# Reading an antibody interface on a DUF503 protein

The surface this antibody Fv covers on its target, a DUF503 domain-containing protein, is mostly helical, with charged and polar side chains surrounding a few hydrophobic ones. Every binding outcome here is calculated from a predicted structure, and nothing is measured.

Target sequence: MKLITIKAFIGSNNKTKKLEVDKIISTVNANHEAFTLQYPVIGCWKGEVEETAVLYLSGERQKVMNTLSELKEVLDQETIAYQIENDLQLI

Starting design: VH: QVQLVQSGAEVKKPGASVKVSCKASGYTILSYSLHWVRQAPGQGLEWMGYISRGDIAIKYHQNFKDRVTMTRDTSISTAYMELSRLRSDDTAVYYCARTSNSEDMFPVLLYWGQGTTVTVSS VL: DIVMSQSPSSLSASVGDRVTITCKSSQSLLGPGDGKNRLAWYQQKPGKSPKLLIYWASNRASGVPDRFSGSGSGTDFTLTISSLQPEDFATYYCQQSARGRTFGQGTKLEIK

The two are predicted to dock like this:
Amino acid sequence: MKLITIKAFIGSNNKTKKLEVDKIISTVNANHEAFTLQYPVIGCWKGEVEETAVLYLSGERQKVMNTLSELKEVLDQETIAYQIENDLQLI
Amino acid sequence: QVQLVQSGAEVKKPGASVKVSCKASGYTILSYSLHWVRQAPGQGLEWMGYISRGDIAIKYHQNFKDRVTMTRDTSISTAYMELSRLRSDDTAVYYCARTSNSEDMFPVLLYWGQGTTVTVSS
Amino acid sequence: DIVMSQSPSSLSASVGDRVTITCKSSQSLLGPGDGKNRLAWYQQKPGKSPKLLIYWASNRASGVPDRFSGSGSGTDFTLTISSLQPEDFATYYCQQSARGRTFGQGTKLEIK
Repeated sequence: MKLITIKAFIGSNNKTKKLEVDKIISTVNANHEAFTLQYPVIGCWKGEVEETAVLYLSGERQKVMNTLSELKEVLDQETIAYQIENDLQLI
Repeated sequence: QVQLVQSGAEVKKPGASVKVSCKASGYTILSYSLHWVRQAPGQGLEWMGYISRGDIAIKYHQNFKDRVTMTRDTSISTAYMELSRLRSDDTAVYYCARTSNSEDMFPVLLYWGQGTTVTVSS
Repeated sequence: DIVMSQSPSSLSASVGDRVTITCKSSQSLLGPGDGKNRLAWYQQKPGKSPKLLIYWASNRASGVPDRFSGSGSGTDFTLTISSLQPEDFATYYCQQSARGRTFGQGTKLEIK
């Protein structure tokens, strides 16, 4: 119940127009030993097209939410859109 | 136990710079964000900026961004805040503060240094 | 910036009184993903560093007496001291951390 899997959509920096991949990886890896980052992809936000990264992250709800909050702050983003997925399954 | 011990009081003239140190013990300095907060005499708390854990990002409040530099030297477990082009209204007590455990209480300021008084006068 | 407004600016009360301090933010501090309000309360005694009292609007920090409680959600928050003690003479600050960091202007609590 406290475990979630999220798919987060992280846009480019509004000033530089560059996707800050190294900051994303460093921030996520500080708390999580496993994640997947898919980049670059094309995102559209409020009608504006930008390079976007998709973060797939599983963990305890509060830990995942803390990491998203940290990402928002480190990346100077106004918002980070995300969706909650089914739990990660391993075989 | 976590401790933040700051450098001693400073008296400066307008136009000078001050560099306040904050020595961390009881934890690995890069593992947590470190914030700087100041308080002018008789006034409230004013957030100045922070350096994130791992030094991934440094962010300054707009009021200070052209005059402040925040750094860390991991070899001596010490953080620094340097404020340049000092004015009389920069007279304040300057605090360093460490965030809580990021897993439980992020982003609150749990451990505070004792404060460093900086007086800017002619 | 999110503006934080505290009320009252100062307050006089007697030992044993119930004291209420309010804090309003210009934007919601509620985190949609975890339901946590990014609001903290700090106590500062004269000549001392601030001390964390409450985080996430209602959670007491370790070592904080039961008489301190926080409540509220969204934009309206309250710190309550249920039975004021002599050592509670201090200035109290709320702080938002939803977008940057902003402190309220402070509430000075004086004991009659």

Binder residues are marked VH or VL, and unmarked residues belong to the target. Numbering is sequential along each chain. Each round alters the parent, the best design so far.

## Round 1

What happens with VH Ser33→Asn, VH Pro107→Leu and VL Gly31→Phe?

The result is a predicted gain, and this variant becomes the parent. VL Phe31 rests against Ser69 and VH Leu107 grazes Ser69 and Glu73, where their predecessors make no lasting contact. VH residue 33 stays uninvolved. Added hydrophobic surface may help, though no replacement is tested alone.

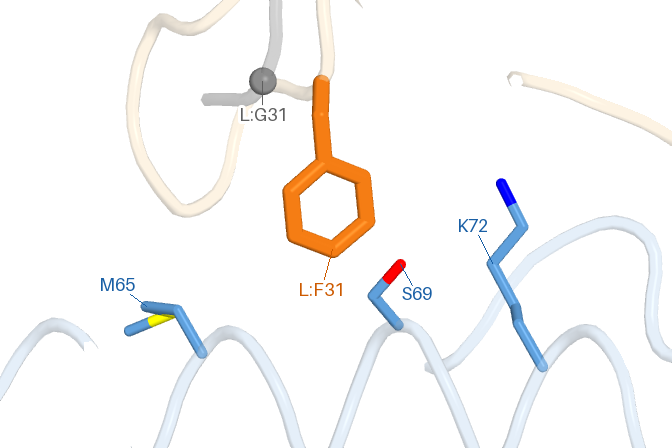
VL Gly31→Phe, old residue gray and new orange, with the target's Met65, Ser69 and Lys72 in blue. Here and below, any dashes link polar atoms that lie close in one sampled model; some don't hold up in repeat predictions, and the text doesn't count them.

## Round 2

How do VH Ile56→Tyr, VH Ala57→Leu and VH Phe106→Trp fare?

They rank lower, so the parent stays. VH Tyr56 gives up Lys23 but reaches Val74 and hydrogen-bonds to Glu70, VH Leu57 still meets Val74, and VH Trp106 adds a hydrogen bond to Asn66. Meanwhile VH Lys59 loses its hold on Val74, perhaps displaced by bulkier neighbors.

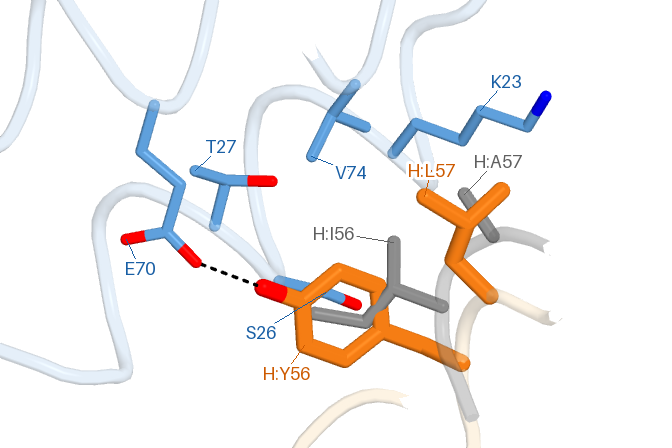
VH Ile56→Tyr and VH Ala57→Leu near Lys23, Ser26, Glu70 and Val74.

## Round 3

What follows from VH Glu103→His, VL Phe31→Asn and VL Pro32→Ile?

A large predicted loss follows. VH His103 keeps the Gln62 contact and backbone hydrogen bond to Asn66, and VL residue 32 remains unengaged. VL Asn31 only brushes Ser69, while VH Arg53 loses its bond to Asn31. Either weakened contact could contribute.

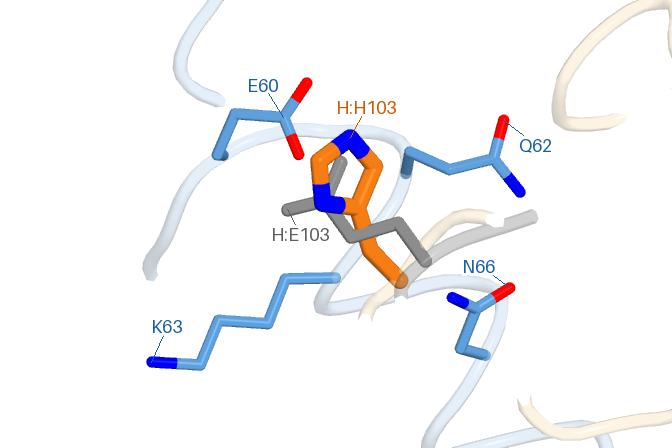
VH Glu103→His with Glu60, Gln62, Lys63 and Asn66.

## Round 4

Where do VH Ile56→Leu, VH Glu103→Lys and VH Phe106→His rank?

They rank far lower. In the parent these positions meet Lys23, Ser26, Gln62, Asn66 and Ser69. The variant cannot be placed reliably on the target, so its new contacts are unknown.

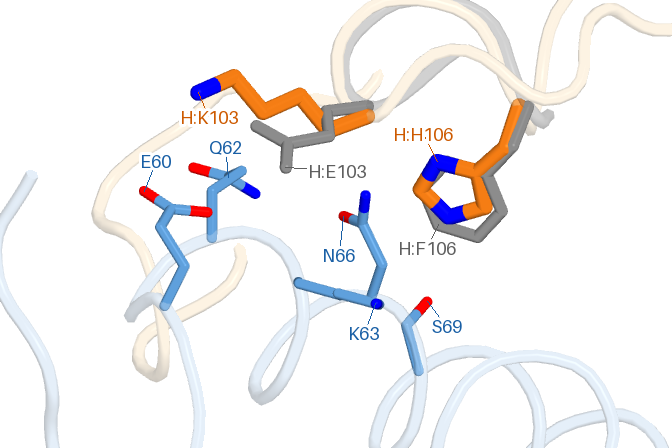
VH Glu103→Lys and VH Phe106→His near Glu60, Gln62, Asn66 and Ser69.

## Round 5

What do VH Phe106→Val, VH Leu107→Ile and VL Arg38→His do?

They are predicted to destabilize the complex greatly, leaving no dependable binding geometry. In the parent, VH Phe106 lies against Asn66 and Ser69, while the other two touch only lightly. Losing the ring is a plausible but unisolated cause.

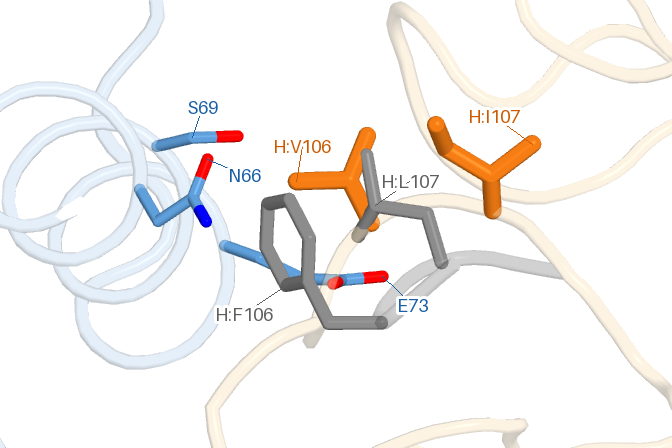
VH Phe106→Val and VH Leu107→Ile, overlaid on the parent's pose, near Asn66, Ser69 and Glu73.

## Round 6

How does the complex respond to VH Leu109→Ile, VL Arg38→Tyr and VL Arg99→Ser?

The modelled interaction gets stronger, and all three carry forward. VL residue 99 trades a salt bridge with Glu78 for a light touch on Lys72, possibly easing repulsion near that lysine. VL residue 38 still grazes Ser69, and VH residue 109 stays out of contact. Elsewhere, VH Tyr50 gains a hydrogen bond to Glu73's backbone, and VH Phe106 shifts from Ser69 to Glu70.

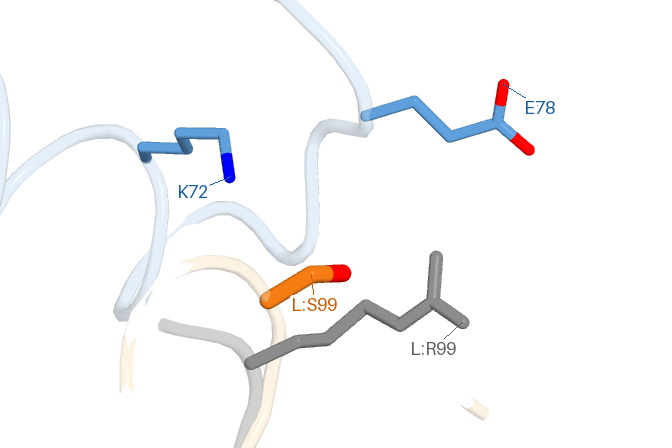
VL Arg99→Ser with Lys72 and Glu78.

## Round 7

What comes of VH Lys59→Tyr, VH Glu103→Tyr and VL Asp34→Leu?

The set is predicted to be very harmful, and its placement is uncertain. It removes the side chains behind VH Lys59's salt bridge with Asp76, VH Glu103's contact with Lys63 and VL Asp34's hydrogen bond to Gln62. These polar partners may be poorly served by more hydrophobic groups.

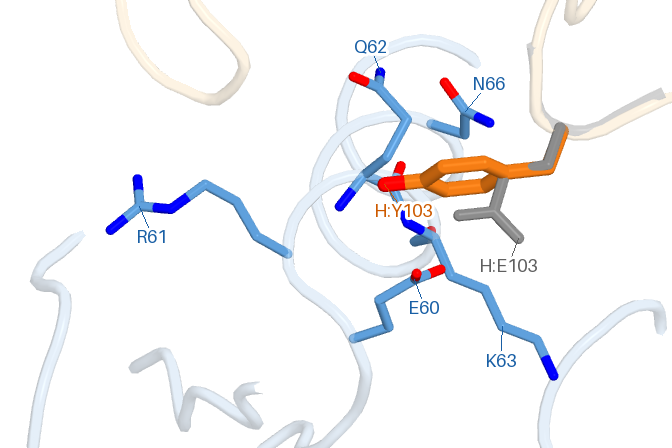
VH Glu103→Tyr, overlaid on the parent's pose, near Glu60, Gln62, Lys63 and Asn66.

## Round 8

What is the effect of VL Phe31→Leu, VL Pro32→Ile and VL Trp56→Gln?

The modelled interaction gets weaker. Faint contacts with Ser69 and Tyr82 disappear, and Gln62 loses both its packing against VL Trp56 and its hydrogen bond with VL Asp34. The broad indole may help hold that glutamine in place.

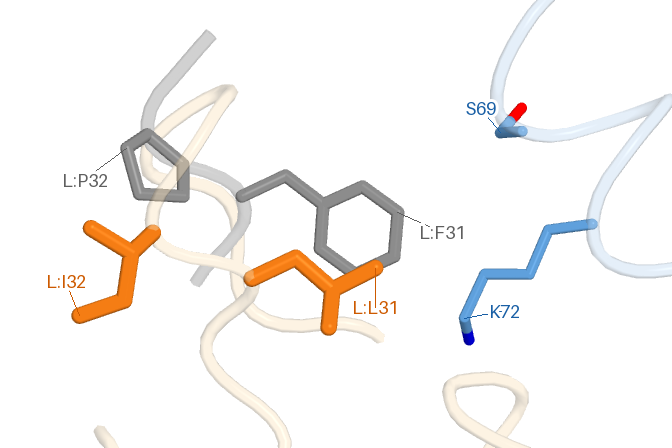
VL Phe31→Leu and VL Pro32→Ile with Ser69 and Lys72.

## Round 9

How do VH Glu103→Tyr, VL Tyr38→Leu and VL Arg101→Thr compare with the parent?

They bring a large predicted loss. VH Tyr103 retains Gln62 and Asn66 but not Lys63, and VL Leu38 leaves Ser69. Short, neutral VL Thr101 cannot reproduce the arginine's salt bridge with Glu73, a likely part of the cost.

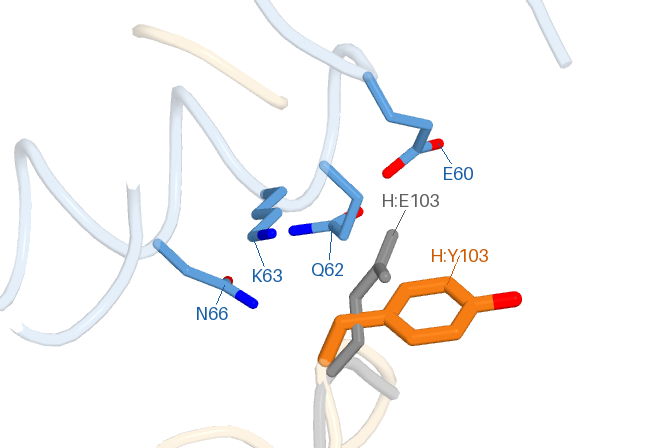
VH Glu103→Tyr with Glu60, Gln62, Lys63 and Asn66.

## Round 10

What does VH Lys59→Arg do alone?

It is predicted to be harmless, ranking about level, and the parent keeps lysine. Arginine still lies against Asp76 but forms no salt bridge, which suggests that this particular bridge is dispensable.

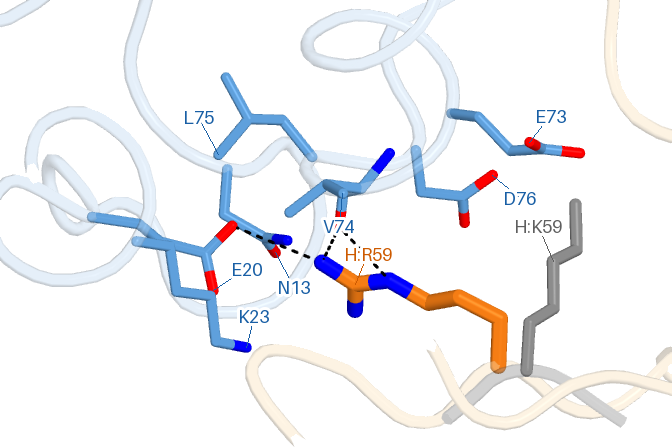
VH Lys59→Arg near Glu73, Val74 and Asp76.

## Round 11

Where do VH Arg53→Ser, VH Lys59→Asn and VL Ser99→Asp leave the design?

It ranks far lower, with no trustworthy arrangement of the complex. The parent's VH Arg53 bonds to Asn31 and Glu70, VH Lys59 pairs with Asp76, and VL Ser99 skims Lys72. Removing two positive charges and adding a negative one probably suits this acidic stretch poorly.

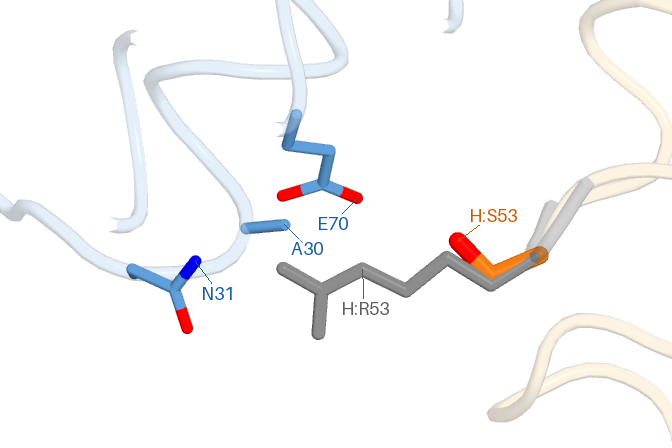
VH Arg53→Ser, overlaid on the parent's pose, near Ala30, Asn31 and Glu70.

## Round 12

What results from VH Tyr50→Gln, VH Lys59→Val and VL Phe31→Ile?

The modelled interaction gets much weaker, and the binder's position is unresolved. The original residues contact Glu73, Asp76 and, lightly, Ser69 and Lys72. Smaller side chains may fall short of them, but the three effects cannot be separated.

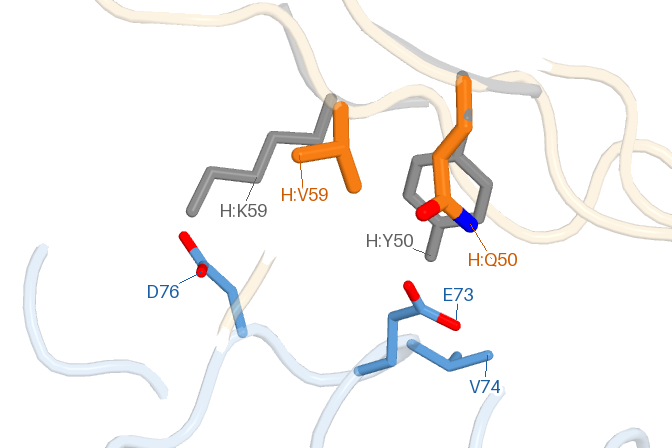
VH Lys59→Val and VH Tyr50→Gln, overlaid on the parent's pose, near Glu73, Val74 and Asp76.

## Round 13

How does VH Phe106→Pro fare?

This single replacement is predicted to destabilize the complex sharply. Phenylalanine covers Asn66 and Glu70, whereas proline makes no stable contact, and VH Arg53 loses its bond to Asn31. Both the missing aromatic surface and proline's backbone constraint may matter.

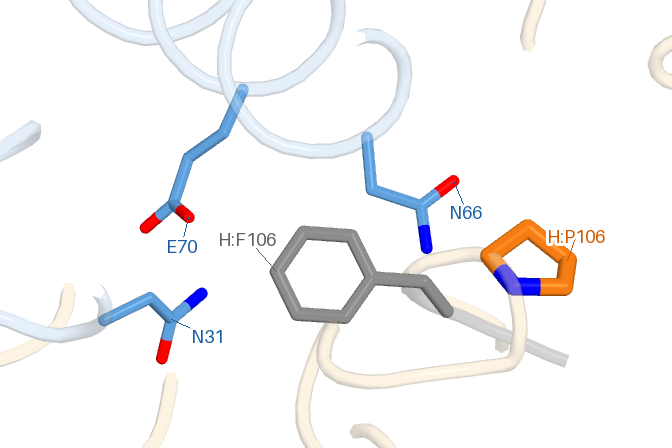
VH Phe106→Pro with Asn31, Asn66 and Glu70.

## Round 14

What happens with VH Tyr32→His?

The prediction is essentially unchanged, and the parent stays. Neither ring engages the target consistently, which probably explains the tolerance.

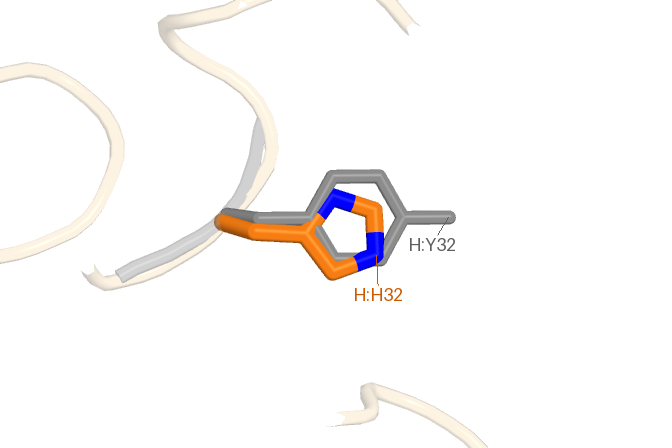
VH Tyr32→His, with no target residue close enough to draw.

## Round 15

What follows from VH Arg53→Thr?

It is predicted to be very harmful by itself, and no reliable placement emerges. Threonine lacks the reach and charge with which arginine hydrogen-bonds to Asn31 and pairs with Glu70. An anchoring role for arginine would also fit the serine variant in round 11.

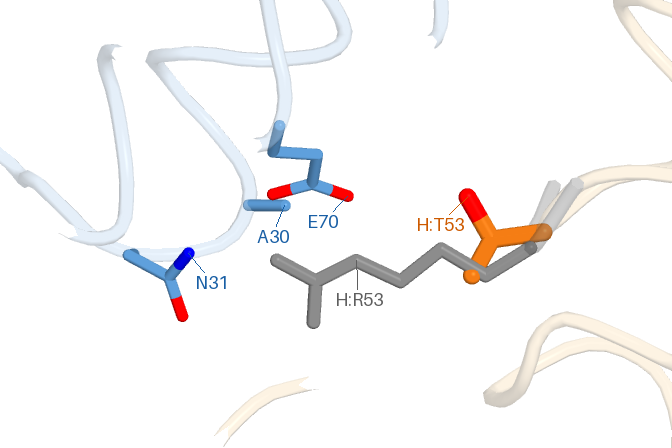
VH Arg53→Thr, overlaid on the parent's pose, near Ala30, Asn31 and Glu70.

## Round 16

Where does VL Tyr38→Arg rank?

It ranks higher and becomes the parent. The restored arginine grazes Asn66 as well as Ser69, while hydrogen bonds to Glu73 and Tyr82 lapse elsewhere, so the contacts do not readily explain the result. Round 6's predicted gain therefore probably comes from one or both of its other replacements.

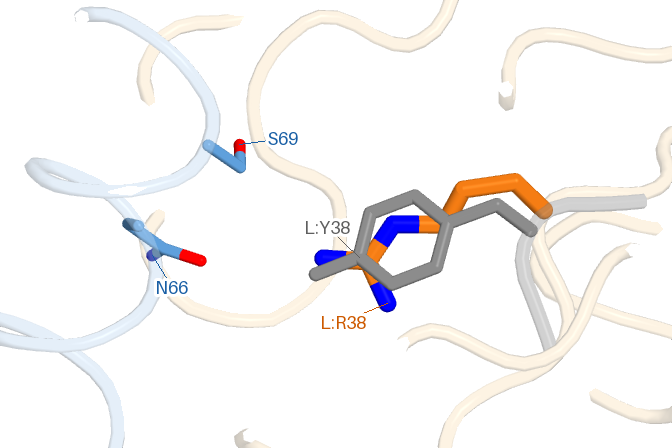
VL Tyr38→Arg with Asn66 and Ser69.

## Round 17

What do VH Tyr50→Ile, VH Ser52→Lys and VL Asp34→Ile produce?

They produce a large predicted loss and a complex too uncertain to read. In the parent, VH Tyr50 leans on Glu73, VH Ser52 brushes Val74, and VL Asp34 meets Gln62 and Met65. Isoleucine's side chain cannot supply the hydrogen bond to Gln62, and lysine may crowd Val74.

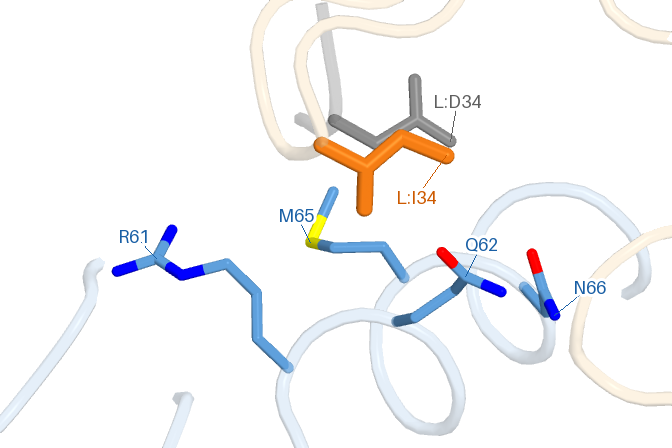
VL Asp34→Ile with Arg61, Gln62, Met65 and Asn66.

## Round 18

How do VH Tyr50→Arg, VH Arg53→Asn and VL Asp34→His compare with the parent?

They rank far lower, without a credible binding orientation. The original partners of Glu73, Asn31, Glu70 and Gln62 change together. Round 15 suggests that losing VH Arg53 could be enough.

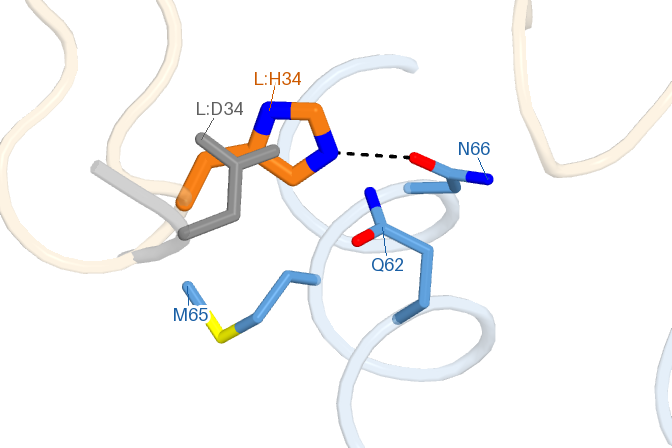
VL Asp34→His with Gln62, Met65 and Asn66.

## What the target favors

The best design is the one from round 16, a large predicted gain over the start. It carries VH Ser33→Asn, VH Pro107→Leu, VH Leu109→Ile, VL Gly31→Phe and VL Arg99→Ser.

Final design: VH: QVQLVQSGAEVKKPGASVKVSCKASGYTILSYNLHWVRQAPGQGLEWMGYISRGDIAIKYHQNFKDRVTMTRDTSISTAYMELSRLRSDDTAVYYCARTSNSEDMFLVILYWGQGTTVTVSS VL: DIVMSQSPSSLSASVGDRVTITCKSSQSLLFPGDGKNRLAWYQQKPGKSPKLLIYWASNRASGVPDRFSGSGSGTDFTLTISSLQPEDFATYYCQQSASGRTFGQGTKLEIK

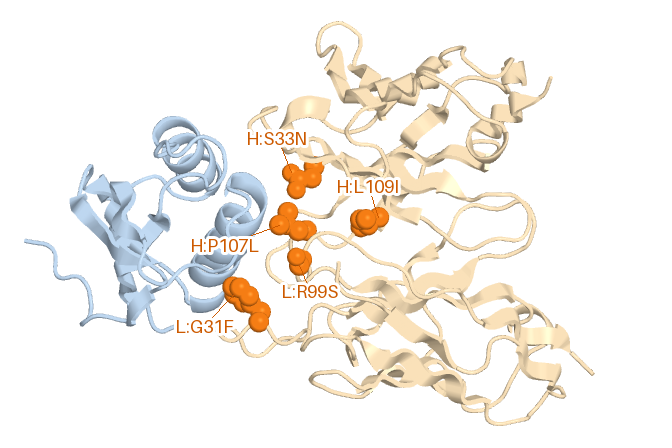
The final complex, target pale blue and binder pale orange, with side chains that differ from the start as orange spheres.

In this confidently modelled interface, the predictions most clearly favor a long, positive VH Arg53 spanning Asn31 and Glu70, and an aromatic VH Phe106 over Asn66 and Glu70. Single replacements support both.

Combined replacements give less direct support to hydrophobic bulk at VL Phe31, against Met65, Leu68 and Ser69, and at VH Leu107, against Glu70. They also favor flanking Gln62 with hydrogen-bonding VL Asp34 and aromatic VL Trp56, and Glu73 with the ring of VH Tyr50 and the charge of VL Arg101. Every variant lacking VH Glu103 ranks lower, despite that residue's nearness to acidic Glu60.

Lysine or arginine serves at VH position 59 beside Asp76, and arginine outranks tyrosine at VL position 38. The predictions argue against shortening VH Arg53, putting proline at VH position 106, enlarging VH positions 56, 57 and 106 together, or stripping several charged partners from this polar surface at once.